The binder covers a surface of DNA-directed RNA polymerase III subunit rpc9, from Dictyostelium discoideum, where a charged strand near the N terminus runs beside helices bearing leucine, valine and aromatic side chains. It is a 75-residue minibinder that meets this surface mainly through its own strands. All structures and binding outcomes here are computational predictions, not measurements.

Target sequence: MKIIKKDKEEIITNFEVLQLLKHKRRIEEQVLLNEFVNNVIRYLETTPASKQTIESVKECKKSVTKLADTSGCKILTGEMLQILNIAPSSEVEVHLVIEDCEDRIDAKEVLKEIKNSLGEEAVIRDEDNL

Starting binder: GPPSEATAIFEDKNGEVYEVIVDLDDLPGFDPNAEIEAGLLPVDDDDPNLLLPILLARNPDGTATVYAVKRRLEQ

Folding the sequences together gives this model.
């Protein structure tokens, strides 16, 4: 057996955890493990991960990355992870997950792309009097 | 003081369940007063060396966090 050092860890999103746990085959005799899995699923069902799909996550990554490229910045892997786990619903929350956001990217546009992809319909349309 | 370890549940390929000690110092930003549940599962039954350690941390204020990483076993 070849040992891979700890720096080969891949942090995954709450959505990925939820998908893995919900689709994992259970062995009925593993009562303690099954109870732990149920506890994690129960918690994750209360988070934004429960409202996500493979398609909505792909679209969020794509549209936020495209916005960042247009803005001349790169969204860090950890920042994208927090965008997906937290699903910011305000500009304040966007500023919390993107370091130095004011100098890098328009938080209002980021929030718009998050809402368009992850299922927020409110205030997507601008009711302009024009 | 605050615990530096948690007990996780590990399942081997034969379905036998063990309690395993997890080092909490490797987990950034958890509340040292949180109640921790931990488990260790295979990501894919066909890849026994790729594991998913998961912690569920319940903070005293009623909030919670899940920490999860894919980790390949060291030889």
């Amino acid at each position: 057996m070849k040992i891979i050092k700890k720096d080969k860890e891949e942090i995954i999103t709450n959505f990925e955890v939820l998908q893995l746990l919900k689709h994992k085959r259970r062995i009925e005799e593993q009562v303690l493990l099954n109870e732990f899995v149920n506890n994690v699923i129960r918690y994750l069902e209360t988070t934004p991960a429960s409202k996500q799909t493979i398609e909505s996550v792909k679209e969020c990554k794509k549209s936020v990355t495209k916005l960042a490229d247009t803005s001349g910045c790169k969204i860090l892997t950890g920042e994208m992870l927090q965008i997906l786990n937290i699903a910011p619903s305000s500009e304040v929350e966007v500023h919390l997950v993107i370091e130095d956001c004011e100098d890098r990217i328009d938080a209002k546009e980021v929030l718009k792309e998050i809402k368009n992809s992850l299922g927020e319909e409110a205030v997507i349309r601008d009711e302009d009097n024009l | 003081g605050p615990p530096s370890e948690a007990t996780a549940i590990f399942e081997d390929k034969n379905g036998e369940v063990y309690e395993v000690i997890v080092d909490l110092d490797d987990l950034p930003g958890f509340d040292p007063n949180a109640e921790i549940e931990a488990g260790l599962l295979p990501v894919d039954d066909d890849d026994p060396n790729l594991l998913l350690p998961i912690l569920l941390a319940r903070n005293p204020d009623g909030t919670a966090t899940v920490y999860a990483v894919k980790r390949r076993l060291e030889q």

Each design is made from the incumbent, the best design so far, and compared with it. Mutations always refer to the binder.

How does a design with V69Y and K70P fare? In the binder's fifth strand, V69 touches target E9 and I11, while K70 pairs its backbone with target E10 and rests against I12. The design ranks lower than the start. Y69 keeps only I11, and P70 trades the E10 pairing for a backbone hydrogen bond to target K8. Proline lacks an amide hydrogen, which probably disturbs strand pairing, though the tyrosine may share the blame.

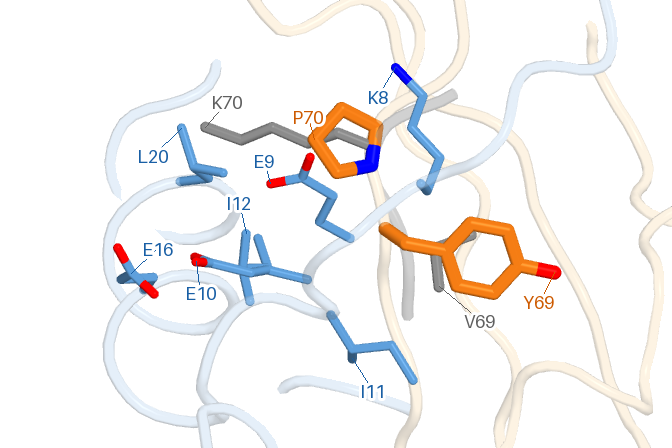
V69Y and K70P near target K8 through I12, with old side chains gray, new ones orange and target residues blue. In every panel, a dashed line is a polar contact in that particular model; the text follows the consensus of the predictions, so the two can differ.

What follows from G39A with E74Q? G39, in the third strand, grazes target F36, and E74, in the tail, brushes target I4 and K6. The pair is predicted to impair binding. A39 meets F36 and Q74 reaches target K5, D7 and K8, but the binder shifts and its L41 leaves target K24. The displaced packing may outweigh the gains.

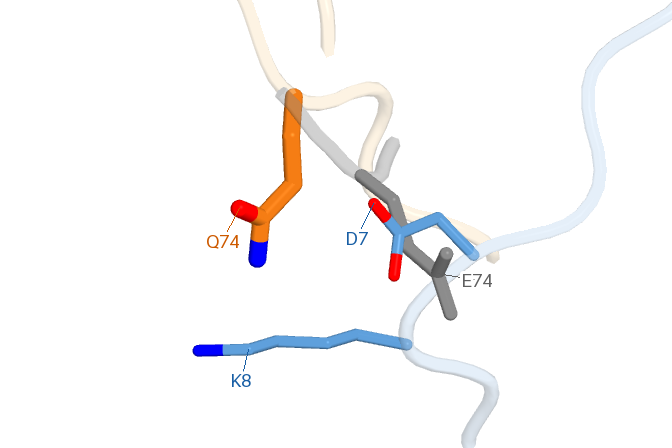
E74Q near target D7 and K8, with the old binder laid onto the new pose.

What does K70R do on its own, where lysine contacts target E10 and I12? This design ranks far lower. Arginine keeps the backbone pairing and adds salt bridges to target E10 and E16, while binder L56 loses target V40. These mostly favorable-looking contacts do not explain so large a drop.

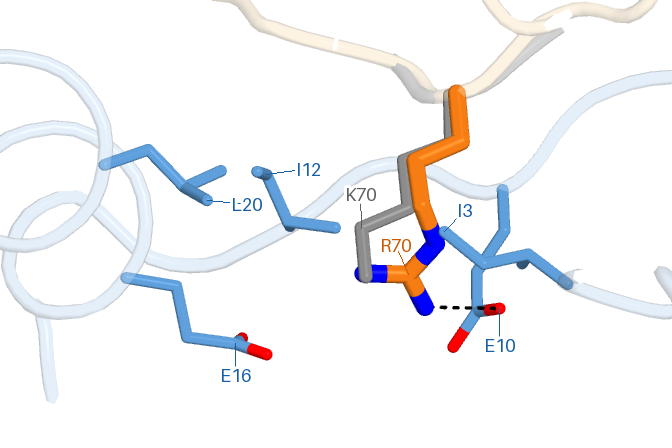
K70R with target I3, E10, I12, E16 and L20.

How does G39A alone compare, given that the glycine only skims target F36? It ranks about level with the incumbent. The added methyl group lies against F36, but the binder shifts and its L52 loses target I12, so gains and losses may cancel.

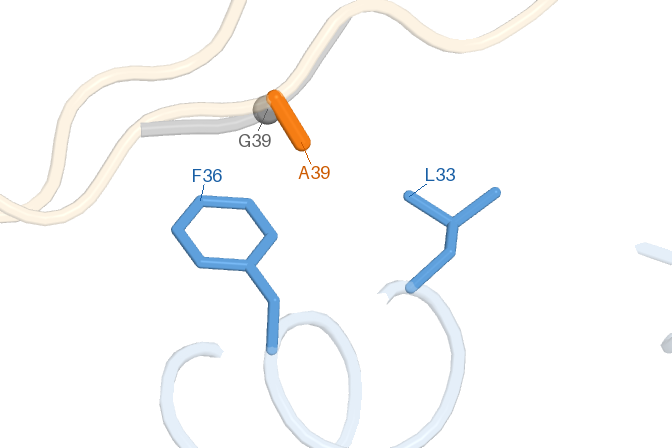
G39A beside target L33 and F36.

What happens when V69G removes the side chain lying against target E9 and I11? The design is expected to be a weaker binder. Glycine makes only glancing contact, and binder A68 loses its backbone pairing with target I12. Valine favors an extended backbone, so flexible glycine plausibly loosens the strand as well as removing packing.

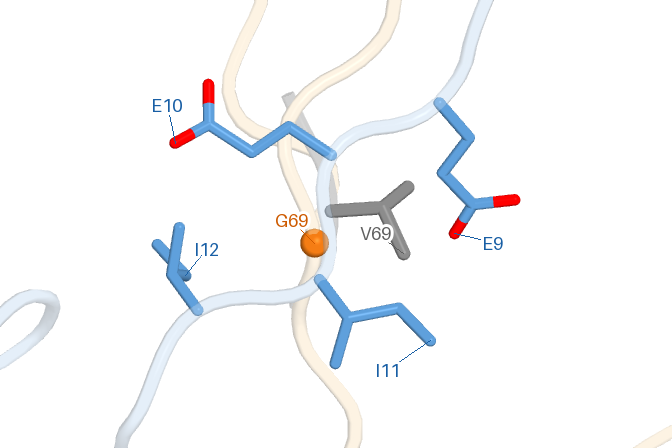
V69G opposite target E9, E10, I11 and I12.

Where do G15L and E37W place a design? In the second strand, G15 makes a backbone hydrogen bond to target Q30. In the third, E37 touches target F36 and hydrogen-bonds to N39. The design ranks far lower, and no reliable bound arrangement emerges. Either bulky replacement might crowd the helical surface.

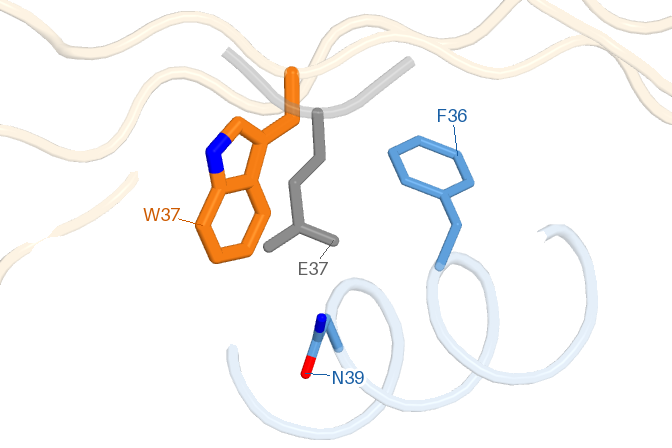
E37W with target F36 and N39.

What about E37M, R71N and L73W together? E37 meets target F36 and N39, while in the fifth strand R71 forms a salt bridge with target E9 and L73 grazes target I4. The combination is predicted to impair binding severely. The binder's placement is too uncertain to read contacts from, and lost polar interactions or added bulk could each be responsible.

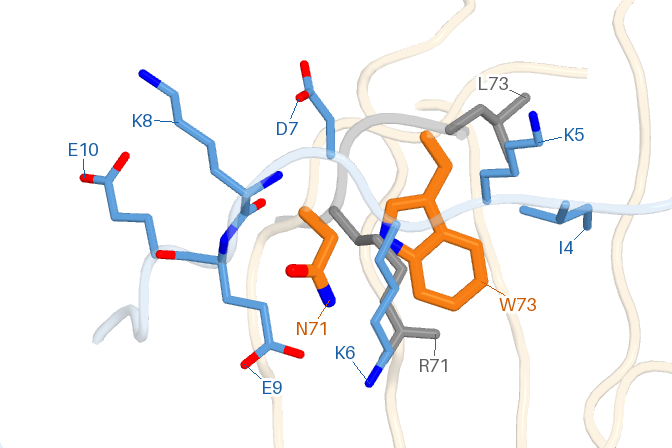
L73W and R71N along target I4 through E10.

How do I9Y, G15Y and K70H perform? I9, in the first strand, lies against target L32 and L33, G15 bonds to target Q30, and K70 pairs with target E10. A much weaker binder is expected, with no dependable pose. The rings may fit poorly where aliphatic chains or glycine sat, but no single mutation can be blamed.

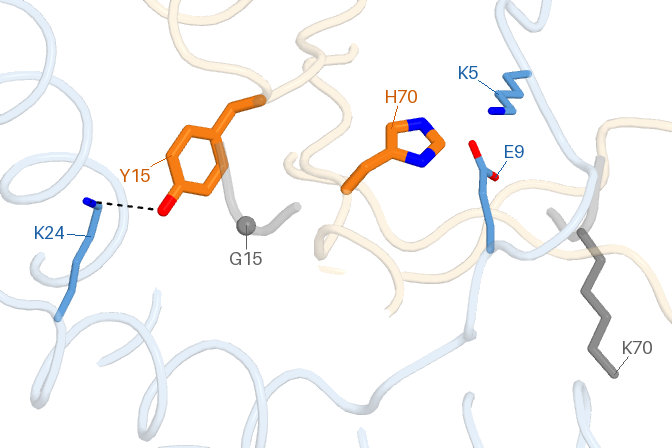
K70H and G15Y with target K5, E9 and K24, the old binder laid onto the new pose.

What is the effect of R72L, at a fifth-strand position resting on target I4? The design ranks far lower, and its bound position cannot be assigned with confidence. Leucine would seem a natural partner for isoleucine, so the old contact does not explain this. Arginine's charge or reach may matter beside the target's acidic strand.

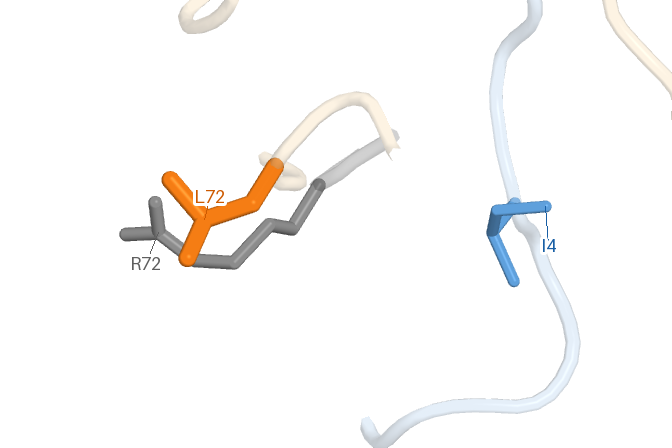
R72L with target I4.

How does the trio A64F, R71F and E74Q compare? A64, early in the fifth strand, contacts target Y43, R71 bridges to target E9, and E74 skims target I4 and K6. Predicted binding is greatly impaired. F64 retains Y43, F71 touches E9 without a salt bridge, and Q74 hardly engages. The binder shifts, losing its hydrogen bond to target N39 and some packing against target K24 and I12, which may account for the decline.

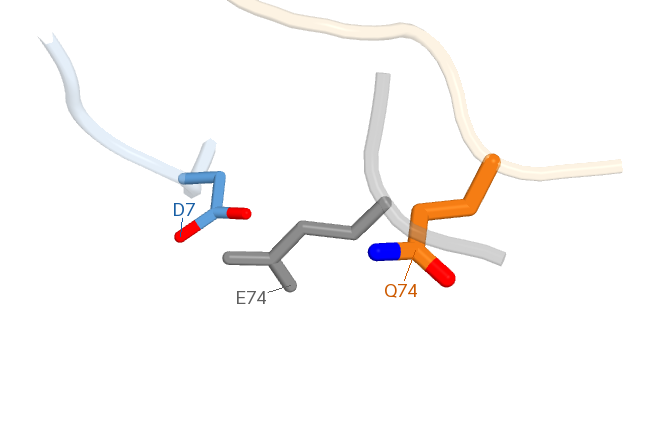
E74Q near target D7, with the old binder laid onto the new pose.

What comes of L41W, I54F and L73E? L41, in the third strand, touches target K24 and L33. I54, in the fourth, nestles among target L21, F36 and V40, and L73 brushes target I4. The design is expected to be a far weaker binder, and the modelled complex is unreliable. Larger aromatic groups may overfill the patch, although the new charge could also contribute.

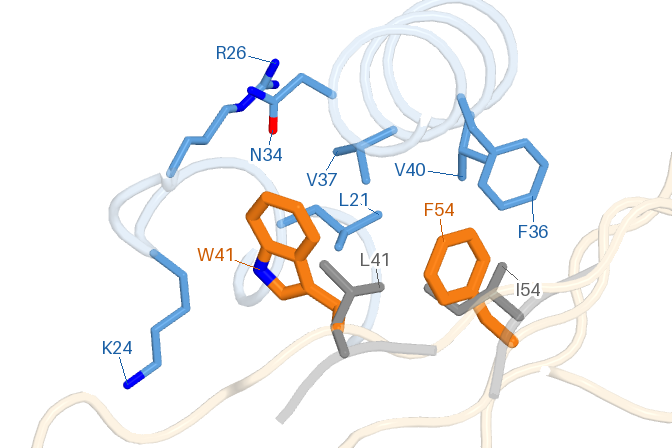
L41W and I54F among target L21, K24, F36 and V40.

What does E74Q do alone, at the fringe of target I4 and K6? The ranking is essentially unchanged. Q74 makes a backbone hydrogen bond to K6, and in a shifted pose binder E11 gains bonds around target Q30, with no evident benefit. G39A and E74Q are thus each neutral, though together they rank lower.

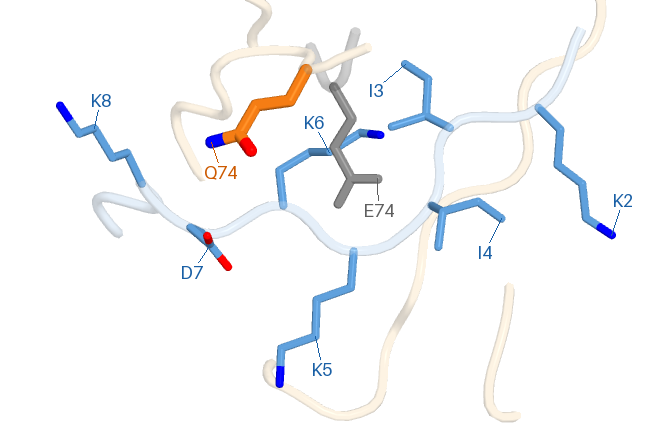
E74Q alongside target K2 through K8.

How does K70R fare with R71V, replacing the lysine paired with target E10 and the arginine bridged to target E9? This design ranks far higher and becomes the incumbent. R70 keeps the pairing and forms salt bridges with target E10 and E16, while V71 touches target K6. The binder shifts, bringing its F10 onto target L33 and its own E16 into a salt bridge with target K2. R70 makes the same bridges in the poorly ranked single mutant, so its value depends on its neighbor. Strand-favoring valine may let the binder settle better.

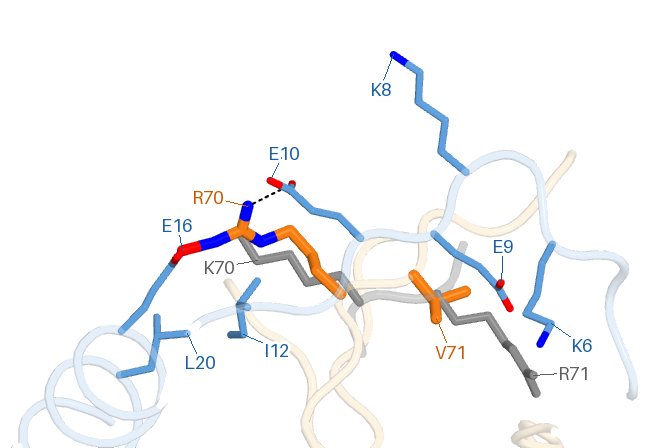
K70R and R71V with target K6, E9, E10, I12 and E16.

What does R58Q bring to this new incumbent, at a fourth-strand position with no consistent target contact? Predicted binding stays about the same, and the mutation is not kept. Glutamine hydrogen-bonds to target Y43, but binder L41 loses target L33. A peripheral hydrogen bond may do little more than replace one to water.

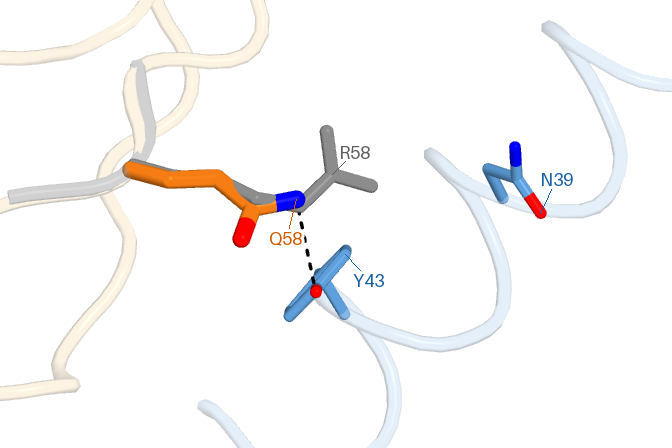
R58Q near target N39 and Y43.

And A64K, where alanine touches target Y43 and bonds to it through the backbone? The mutation is predicted to improve binding and is carried forward. Lysine keeps both interactions and gains no partner, so the contacts leave the reason open. Its long chain may cover the ring better, or its charge may suit the surroundings.

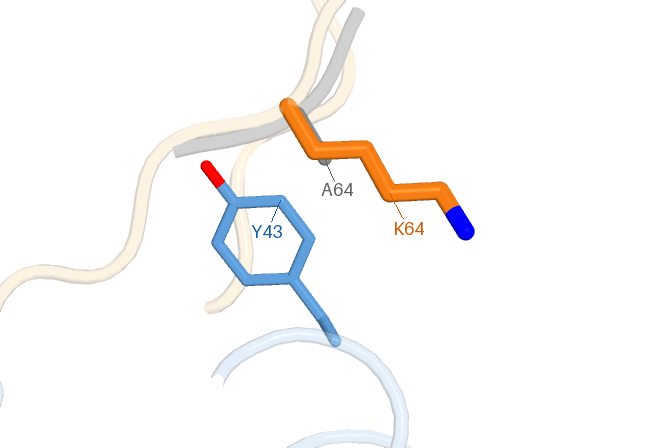
A64K beside target Y43.

How do V17I, L52Y and A68W compare? In the incumbent, V17 of the second strand pairs with the backbone of target K2. L52 of the fourth and A68 of the fifth both touch target I12, with A68 also pairing to its backbone. The design ranks far lower and yields no trustworthy pose. Two large rings converging on I12 could obstruct strand pairing, though none of the mutations is tested alone.

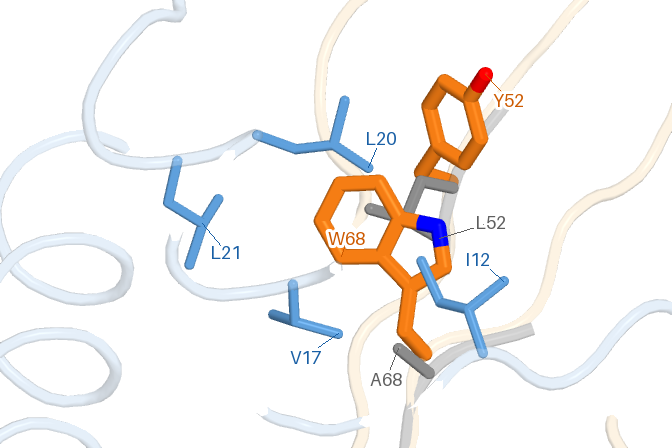
A68W and L52Y with target I12, V17, L20 and L21.

What results from I21V with E74K? I21, in the second strand, makes a backbone hydrogen bond to target K6, and E74 now pairs with target K5 and touches D7. The design ranks about even, so the incumbent stays. Both backbone bonds persist, and K74 adds contact with K6. Interactions made through the backbone may be fairly indifferent to these side chains.

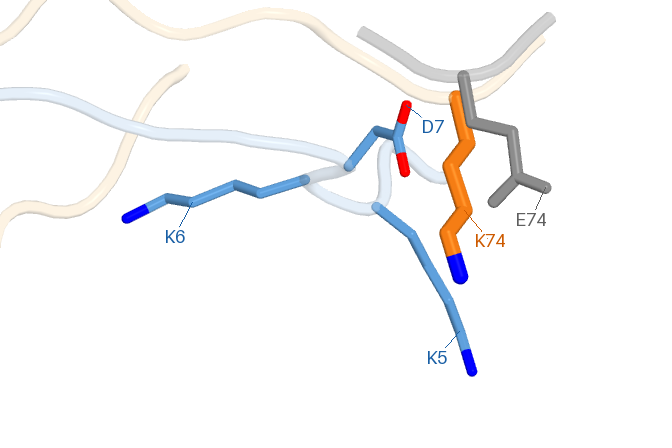
E74K with target K5, K6 and D7.

What if E74K accompanies F10Y and L56M? F10, in the first strand, rests on target L33. L56, in the fourth, now only grazes target F36, N39 and Y43, and E74 lies along target K5 and D7. The design is expected to be a stronger binder and becomes the incumbent. Y10 keeps L33 and hydrogen-bonds to target Q30, M56 reaches target V40, and K74 retains the old contacts. The added hydroxyl and methionine's flexible reach are plausible contributors, but neither is isolated.

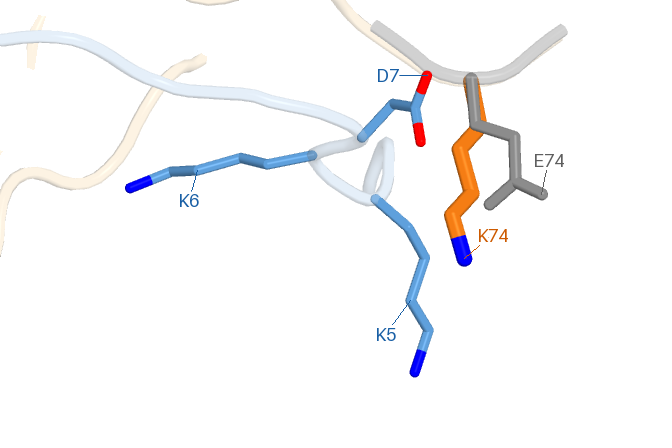
E74K beside target K5, K6 and D7.

Where does a design with Y10F and R72K rank? Y10 contacts target Q30 and L33, and R72 now pairs with the backbone of target D7 and K8. It ranks lower, and neither mutation is kept. F10 loses the Q30 hydrogen bond and the L33 packing, whereas K72 preserves the pairing and leans on K8. That suggests the hydroxyl matters, though a cost from replacing arginine remains possible.

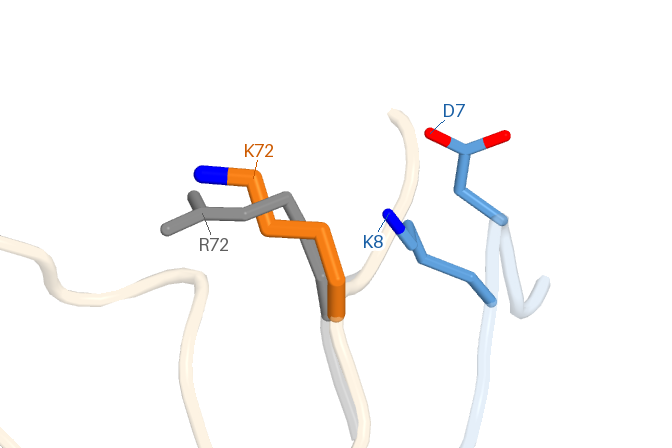
R72K opposite target D7 and K8.

The best design overall carries F10Y, L56M, A64K, K70R, R71V and E74K. It ranks far higher than the start, and its interface is predicted with confidence.

Final binder: GPPSEATAIYEDKNGEVYEVIVDLDDLPGFDPNAEIEAGLLPVDDDDPNLLLPILMARNPDGTKTVYAVRVRLKQ

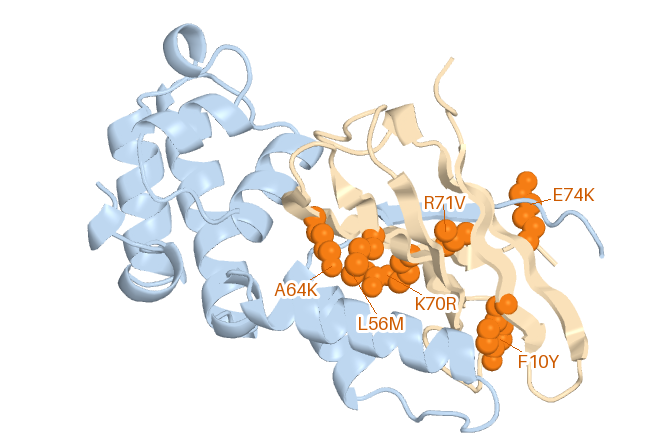
The whole final complex, with the target pale blue, the binder pale orange and side chains that differ from the start as orange spheres.

Against this target, the predictions favor a binder that pairs a strand with the N-terminal segment: binder A68 with target I12, R70 with E10, R72 with D7 and K8, and K74 with K5. Along that strand they favor keeping valine at 69 and arginine at 72. Arginine at 70 reaches target E10 and E16, but among these designs it pays off only with valine at 71.

Over the helices, the predictions favor moderately sized hydrophobic side chains, with binder L41, I54, M56 and V66 covering target L21, F36, V40, Y43 and L44. Lysine at 64 suits target Y43, and binder D45 supplies an acidic partner for target K24 and R25. Tyrosine at 10 offers target Q30 a hydrogen bond, though its support, like that for methionine at 56, comes from combined mutations.

The predictions disfavor glycine at 69, leucine at 72 and probably proline at 70. Designs that put large rings in place of smaller interface residues, as at 37, 41, 52, 54 and 68, also rank far lower, although each carries several mutations.